Scientist: The target is a bacterial four helix bundle protein: MAIISFRDLRVWQMAMDLMEDVYRLTRSFPRQEIYGLTSQMRRAAVSIPSNIAEGHTREHRKEFLFHISTAQASLAELQTHLEIALRLNYCSFDKTNPILDRSVSLSKQLYALRNALVRRGTAH

The starting design is a 63-residue minibinder: MTKEEFKAKFEELRKKYPVNPLDPKDFEQPDRSFTGKGAEKDYENVLEMFEIFFKRMHKEENQ

In silico complex, binder last:
Amino acid sequence: MAIISFRDLRVWQMAMDLMEDVYRLTRSFPRQEIYGLTSQMRRAAVSIPSNIAEGHTREHRKEFLFHISTAQASLAELQTHLEIALRLNYCSFDKTNPILDRSVSLSKQLYALRNALVRRGTAH
Amino acid sequence: MTKEEFKAKFEELRKKYPVNPLDPKDFEQPDRSFTGKGAEKDYENVLEMFEIFFKRMHKEENQ
Repeated sequence: MAIISFRDLRVWQMAMDLMEDVYRLTRSFPRQEIYGLTSQMRRAAVSIPSNIAEGHTREHRKEFLFHISTAQASLAELQTHLEIALRLNYCSFDKTNPILDRSVSLSKQLYALRNALVRRGTAH
Repeated sequence: MTKEEFKAKFEELRKKYPVNPLDPKDFEQPDRSFTGKGAEKDYENVLEMFEIFFKRMHKEENQ
């Protein structure tokens, strides 16, 4: 069975779930963070599945690799924001830890995908 | 679709499925300039992704 759409990619589905979790989590953040941490976290979370969708239809592995690297950077930024939110007591550990665990799983999947693409790619 | 078409349709989508007041920039990434073969499909894919997301979050906010 061939993958027809980026929607069939496990990493994309995981990234969408993560983005939704971030939106739910940040609803309870203090209002002063609307244009600060809340906005930054949501932008980072949106960037991850966006880059996967953008890169998936590319015929050239080099272009897909670039988008995957961008998604990895955004994920690392989001993970940092989640730790900051915990340190500031904006969210509870019980609600946040499952989101962090999901982010770690996604990070591993993106890394594995990136490495597979590098091994199969045509070097420039 | 073109980048300009994407921007227009994205704004229609945000108005159709409003989510709690947010900085409109939350859904903008660094200037997306898809190039090369398949670039127009990339805009379609990203728009489809946002439609799924906005529909879901809007429904949850109105429950």

How does it sit on the target?

Colleague: All the structures and effects on binding here are computed, not measured, and may be mistaken. The binder's second helix lies against the target's helices. Binder Met49, Ile52 and Phe53 cover a largely hydrophobic patch that includes target Trp12, Met16, Met19 and Tyr23. Around them, binder Glu48, Arg56, Glu60 and Glu61 form salt bridges with target Arg7, Glu20, Arg24 and Arg27, respectively. A long binder loop adds contacts with target Tyr23, Tyr35, Glu54 and Arg58. Each candidate is made from the best design so far and compared with it.

Scientist: What happens with alanine 39 to serine?

Colleague: Ala39, in the binder's second helix, only grazes target Arg58. The substitution is predicted to be harmful. The candidate has no reliable bound arrangement, and so faint a contact explains little, though serine's weaker preference for helices may matter.

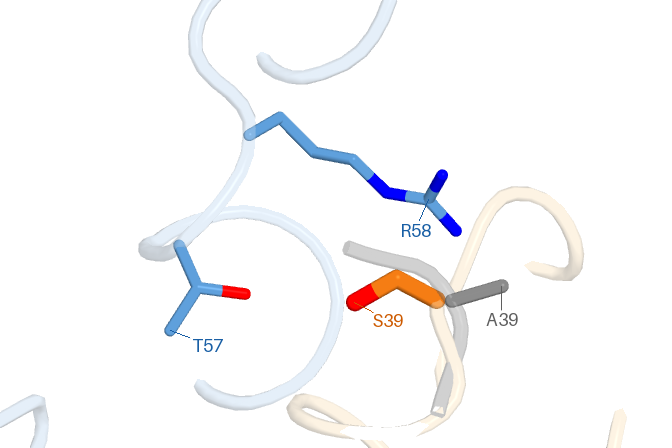
Alanine 39 to serine, overlaid on the earlier pose near target Thr57 and Arg58, with the old side chain gray, the new one orange and target residues blue. These views use one predicted model apiece and draw its polar contacts as dashes; only those that persist from model to model count as bonds in the text.

Scientist: And aspartate 42 to leucine?

Colleague: On the same helix, Asp42 rests against target Glu54 and forms a salt bridge with target Arg58. This candidate scores below the start, and its placement is uncertain. A bulky hydrophobic side chain may fit poorly against this charged patch.

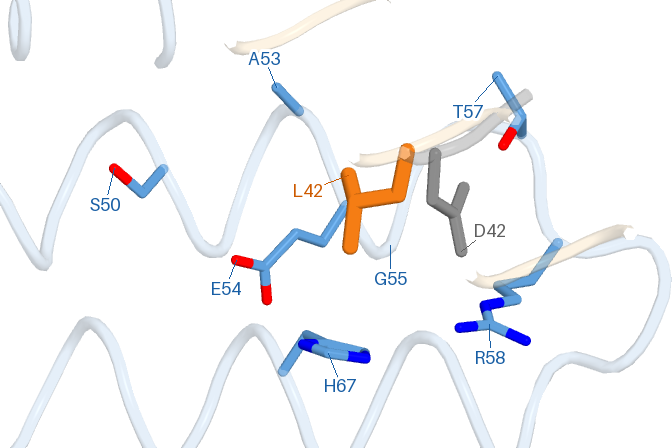
Aspartate 42 to leucine, overlaid on the earlier pose near target Glu54, Thr57 and Arg58.

Scientist: What about combining aspartate 23 to glycine, phenylalanine 53 to arginine and glutamate 61 to aspartate?

Colleague: The binder's loop residue Asp23 touches target Tyr35. On its helix, Phe53 covers target Met19, Glu20 and Tyr23, and Glu61 pairs with target Arg27. The combination is predicted to impair binding. No dependable pose emerges. Putting a charge on the hydrophobic patch could be costly, but the three effects cannot be separated.

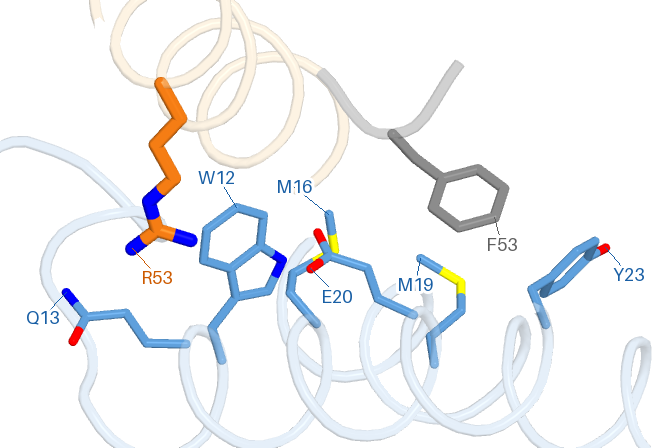
Phenylalanine 53 to arginine, overlaid on the earlier pose near target Met19, Glu20 and Tyr23.

Scientist: Suppose we take aspartate 23 to serine, threonine 35 to arginine and phenylalanine 50 to leucine?

Colleague: In the binder's loop, Asp23 meets target Tyr35, and Thr35 makes a backbone hydrogen bond to target Arg58. Its helical Phe50 leans on target Val46. Together the substitutions are predicted to be damaging, and the new contacts are unclear. Leucine may cover that valine less fully, though either loop substitution could be responsible.

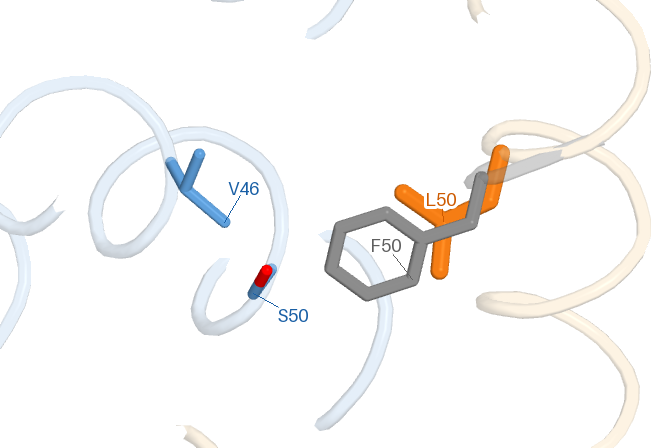
Phenylalanine 50 to leucine, overlaid on the earlier pose near target Val46 and Ser50.

Scientist: How does glutamate 48 to glutamine fare?

Colleague: Binder Glu48 lies against target Phe6 and pairs with target Arg7. The modelled interface deteriorates, leaving no trustworthy pose. Glutamine is similar in size but neutral, which suggests that the negative charge opposite the arginine matters.

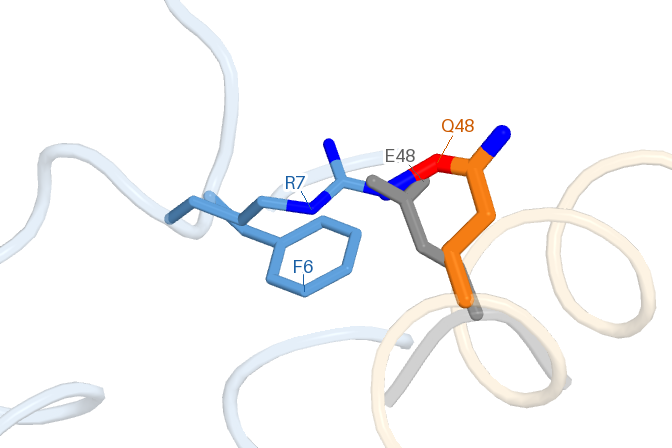
Glutamate 48 to glutamine, with target Phe6 and Arg7.

Scientist: And phenylalanine 34 to tyrosine with asparagine 45 to phenylalanine?

Colleague: Binder Phe34 contacts target Glu54 from the loop, while binder Asn45 meets target Phe6 from the helix. The pair scores below the start and cannot be placed with confidence. Both substitutions add bulk, so crowding at either site is possible.

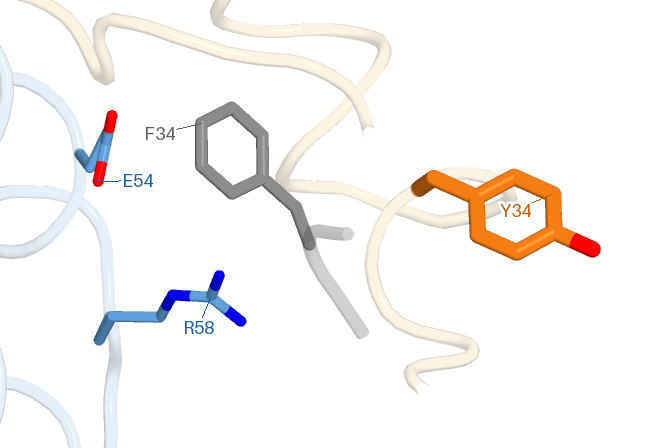
Phenylalanine 34 to tyrosine, overlaid on the earlier pose near target Glu54 and Arg58.

Scientist: What does tyrosine 43 to glutamine do?

Colleague: Tyr43 sits on the binder's second helix without any lasting target contact. The substitution is predicted to be helpful, making this the best design so far. Gln43 has no consistent contact in this candidate either, so the contacts do not explain the gain.

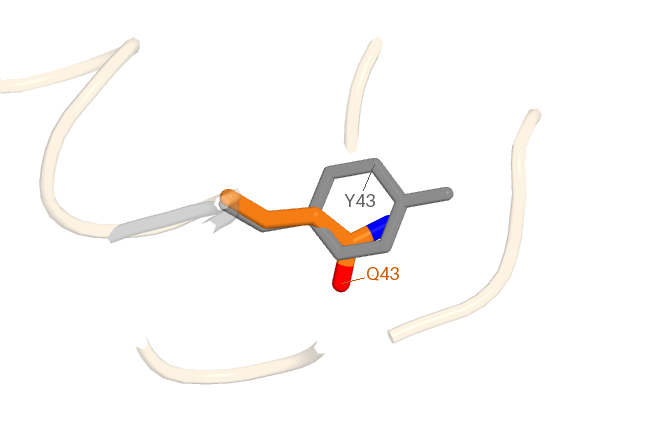
Tyrosine 43 to glutamine, with no target residue close enough to be drawn.

Scientist: With Gln43 kept, what about arginine 32 to glutamate and methionine 57 to leucine?

Colleague: Binder Arg32, in the loop, now rests on target Phe66, and binder Met57, in the helix, on target Glu20. This candidate scores far below the best design so far and has no settled pose. The charge reversal might repel target Glu54, the arginine's partner in the starting design, but the branched leucine could also fit badly.

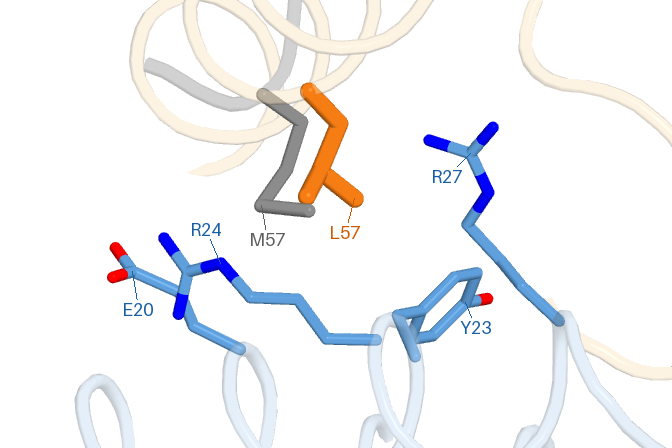
Methionine 57 to leucine, with target Glu20, Tyr23, Arg24 and Arg27.

Scientist: And methionine 49 to phenylalanine?

Colleague: Binder Met49 nestles among target Phe6, Trp12, Met16, Pro49 and Ser50. Replacing it is predicted to impair binding. Where the ring would sit is uncertain, but flexible methionine probably follows this pocket's shape better than a rigid aromatic group.

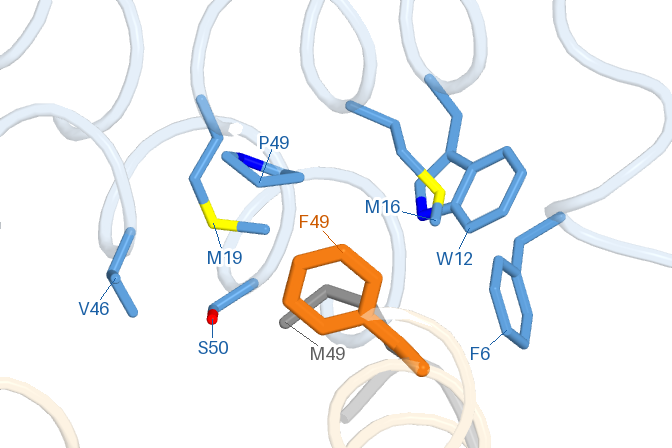
Methionine 49 to phenylalanine, with target Phe6, Trp12, Met16 and Pro49.

Scientist: What comes of asparagine 20 to lysine, aspartate 26 to glutamine and aspartate 42 to glycine?

Colleague: In the binder's loop, Asn20 brushes target Arg27, while Asp26 has a hydrogen bond to target Ser39 and a salt bridge with target Arg42. Binder Asp42 rests on target Glu54. The modelled interface improves greatly, and all three substitutions are carried forward.

Binder Lys20 and Gly42 make backbone hydrogen bonds to target Tyr23 and Thr57, respectively, and binder Lys37 gains one to target Arg58. Binder Gln26 lies against target Ser39 and Arg42 without the salt bridge, and binder Met49 loses touch with target Phe6. Glycine may let the backbone approach more closely, though no single substitution can take the credit.

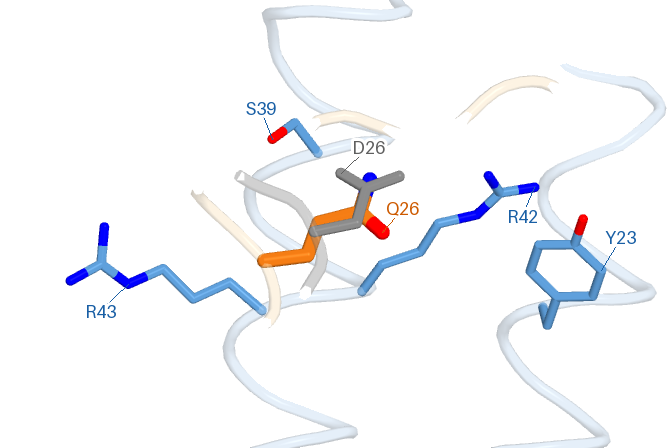
Aspartate 26 to glutamine, with target Ser39, Arg42 and Arg43.

Scientist: How about glycine 42 to histidine, methionine 49 to tyrosine and phenylalanine 53 to isoleucine?

Colleague: Along the binder's helix, Gly42 bonds to target Thr57, Met49 fills the pocket by target Trp12 and Met16, and Phe53 covers target Met19, Glu20 and Tyr23. The set is predicted to be very damaging, with no credible placement. Crowding at the first two positions and loss of a flat ring at the third could each contribute.

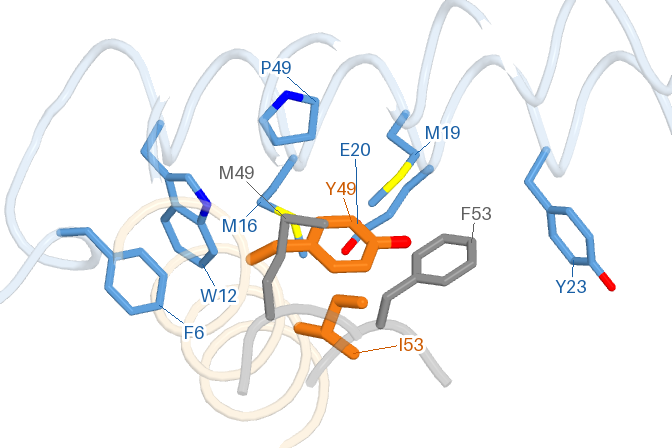
Methionine 49 to tyrosine and phenylalanine 53 to isoleucine, overlaid on the earlier pose near target Trp12, Met16 and Tyr23.

Scientist: What about threonine 35 to lysine?

Colleague: Binder Thr35 holds target Arg58 through a backbone hydrogen bond. The modelled interface deteriorates sharply, and the pose becomes unreliable. Lysine could make the same backbone bond, so the cause may lie in how this version of the loop accommodates it.

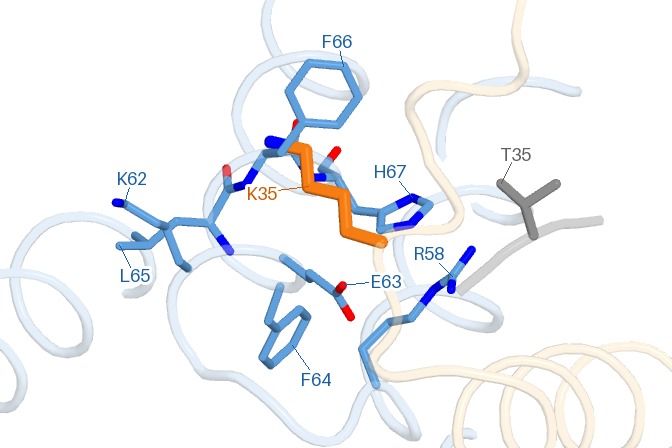
Threonine 35 to lysine, overlaid on the earlier pose near target Arg58, Glu63 and Phe66.

Scientist: And glutamine 26 to leucine with serine 33 to histidine?

Colleague: Both are in the binder's loop, where Gln26 touches target Ser39 and Arg42, and Ser33 hydrogen bonds to target Glu54. The pair is predicted to be very harmful. Leu26 retains only target Arg42, His33 finds no stable partner, and binder Gly42 loses its bond to target Thr57. Giving up these contacts on a polar surface plausibly contributes.

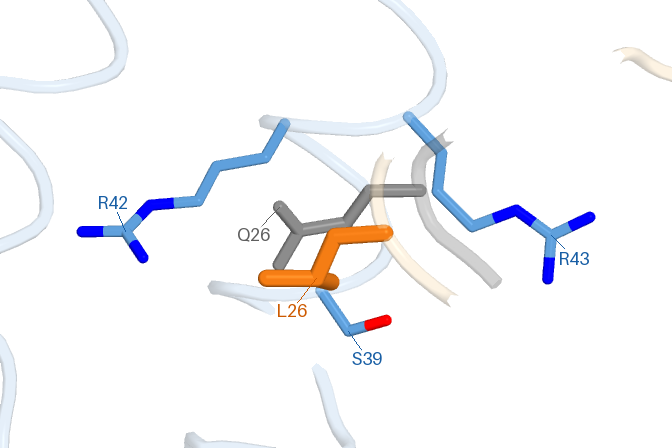
Glutamine 26 to leucine, with target Ser39, Arg42 and Arg43.

Scientist: What happens with lysine 37 to glycine, arginine 56 to alanine and glutamate 61 to isoleucine?

Colleague: Binder Lys37 bonds through the loop backbone to target Arg58. On the binder's helix, Arg56 pairs with target Glu20, and Glu61 now only skims target Tyr23 and Arg27. The candidate scores far below the best design so far, with no clear bound arrangement. A looser loop or the missing salt bridge could be responsible.

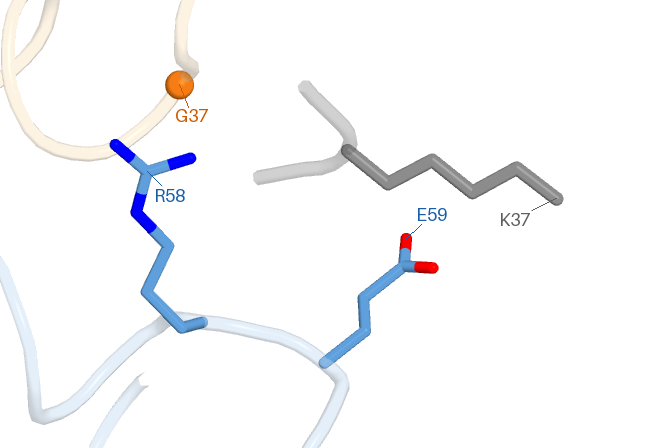
Lysine 37 to glycine, overlaid on the earlier pose near target Arg58 and Glu59.

Scientist: And proline 21 to glycine together with threonine 35 to lysine?

Colleague: Binder Pro21 and Thr35 make backbone hydrogen bonds from the loop to target Arg42 and Arg58, respectively. The pair is predicted to be advantageous and is kept. Both bonds persist, and binder Gln43 gains a hydrogen bond to target Glu54, while binder Gly42 and Val46 lose their respective contacts with target Thr57 and Glu54. Since Lys35 alone scores far lower, Gly21 appears to change how it is accommodated, perhaps by freeing the loop from proline's constraint.

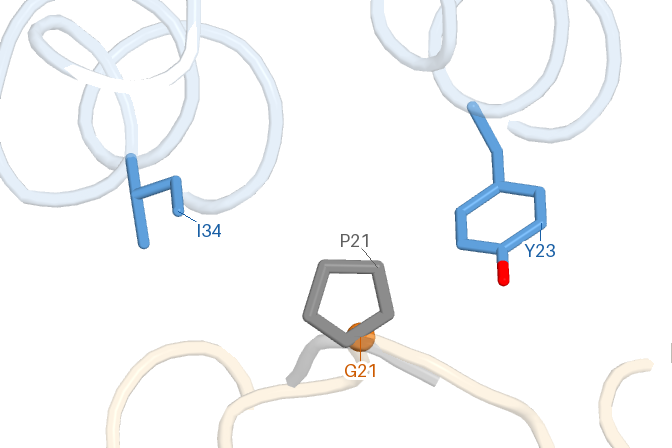
Proline 21 to glycine, with target Tyr23 and Ile34.

Scientist: From there, what about lysine 35 to glutamine and lysine 37 to tryptophan?

Colleague: Both binder lysines make backbone hydrogen bonds to target Arg58. The substitutions are predicted to impair binding. Trp37 keeps its bond and adds packing and a hydrogen bond with target Glu59, but Gln35 scarcely reaches target Arg58. The added contacts may not make up for the weakened hold there.

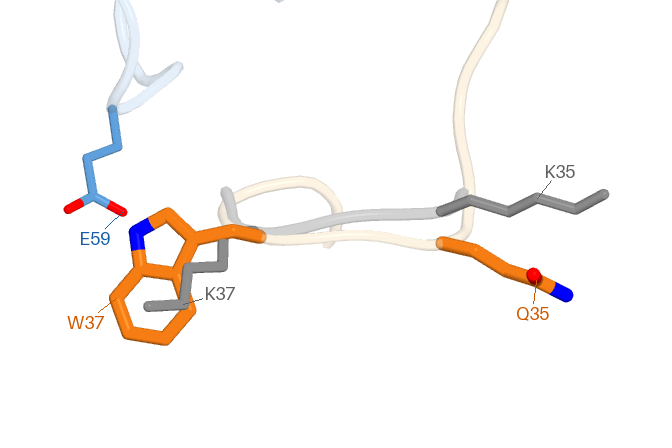
Lysine 37 to tryptophan and lysine 35 to glutamine, with target Glu59.

Scientist: How do glutamine 26 to tryptophan and phenylalanine 27 to methionine fare?

Colleague: In the binder's loop, Gln26 now rests on target Arg42 and Phe27 on target Val46. This candidate scores below the best design so far. Trp26 hydrogen bonds to target Ser39 and lies against target Arg42 and Arg43, while Met27 still meets target Val46. At target Glu54, binder Val46 regains contact but binder Gln43 loses its hydrogen bond. A shift in the binder's seating may outweigh the local gains.

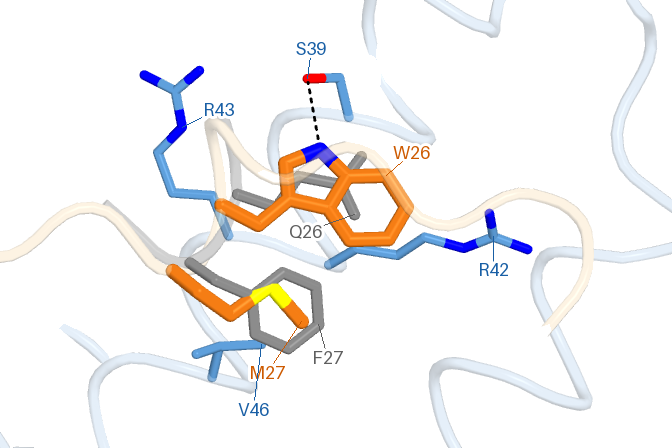
Glutamine 26 to tryptophan and phenylalanine 27 to methionine, with target Ser39, Arg42, Arg43 and Val46.

Scientist: And phenylalanine 27 to tyrosine?

Colleague: Binder Phe27 sets its ring against target Val46. The substitution is predicted to be harmful. Tyr27 keeps that contact, so the contacts offer no explanation, though the added hydroxyl may be poorly suited to nonpolar surroundings.

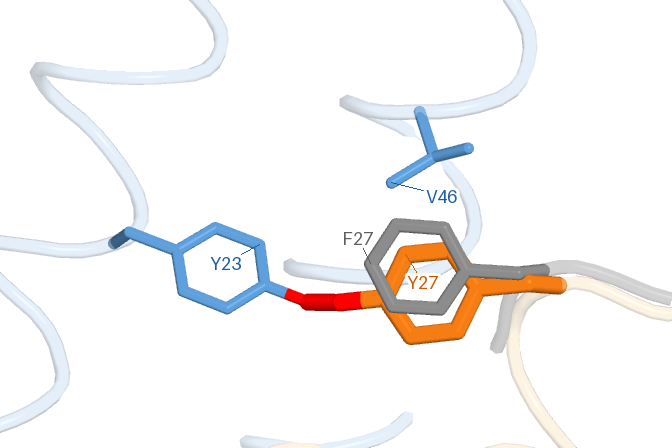
Phenylalanine 27 to tyrosine, with target Tyr23 and Val46.

Scientist: Which design is best overall?

Colleague: The binder carrying Lys20, Gly21, Gln26, Lys35, Gly42 and Gln43 scores far above the start, and its interface is predicted with confidence. Its sequence is: MTKEEFKAKFEELRKKYPVKGLDPKQFEQPDRSFKGKGAEKGQENVLEMFEIFFKRMHKEENQ

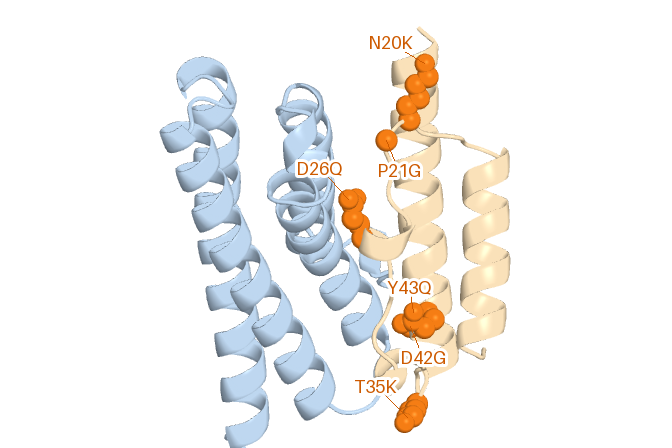
The whole final complex, with the target pale blue, the binder pale orange and side chains that differ from the start as orange spheres.

Scientist: So what does this target want from a binder?

Colleague: The predictions favor a helix with a hydrophobic center: flexible Met49, along with Ile52, against target Trp12 and Met16, aromatic Phe53 against target Met19 and Tyr23, and Phe50 against target Val46. They favor complementary charges around it, with binder Glu48, Glu60 and Glu61 facing target arginines and binder Arg56 facing target Glu20. Near target Glu54, the favored binder has a minimal residue at 42 and neutral hydrogen bonding side chains at 33 and 43.

Its loop makes backbone hydrogen bonds from positions 20 and 21 to target Tyr23 and Arg42, and from 35 and 37 to target Arg58. Polar Gln26 sits by target Arg42, and Phe27 by target Val46.

In the binder, the predictions argue against aromatic rings at 49, bulk at 42, neutralizing 48, serine at 39, tyrosine at 27, and lysine at 35 without glycine at 21. Preferences drawn from combined substitutions are less certain, and extra contacts from a large side chain do not by themselves mean better predicted binding.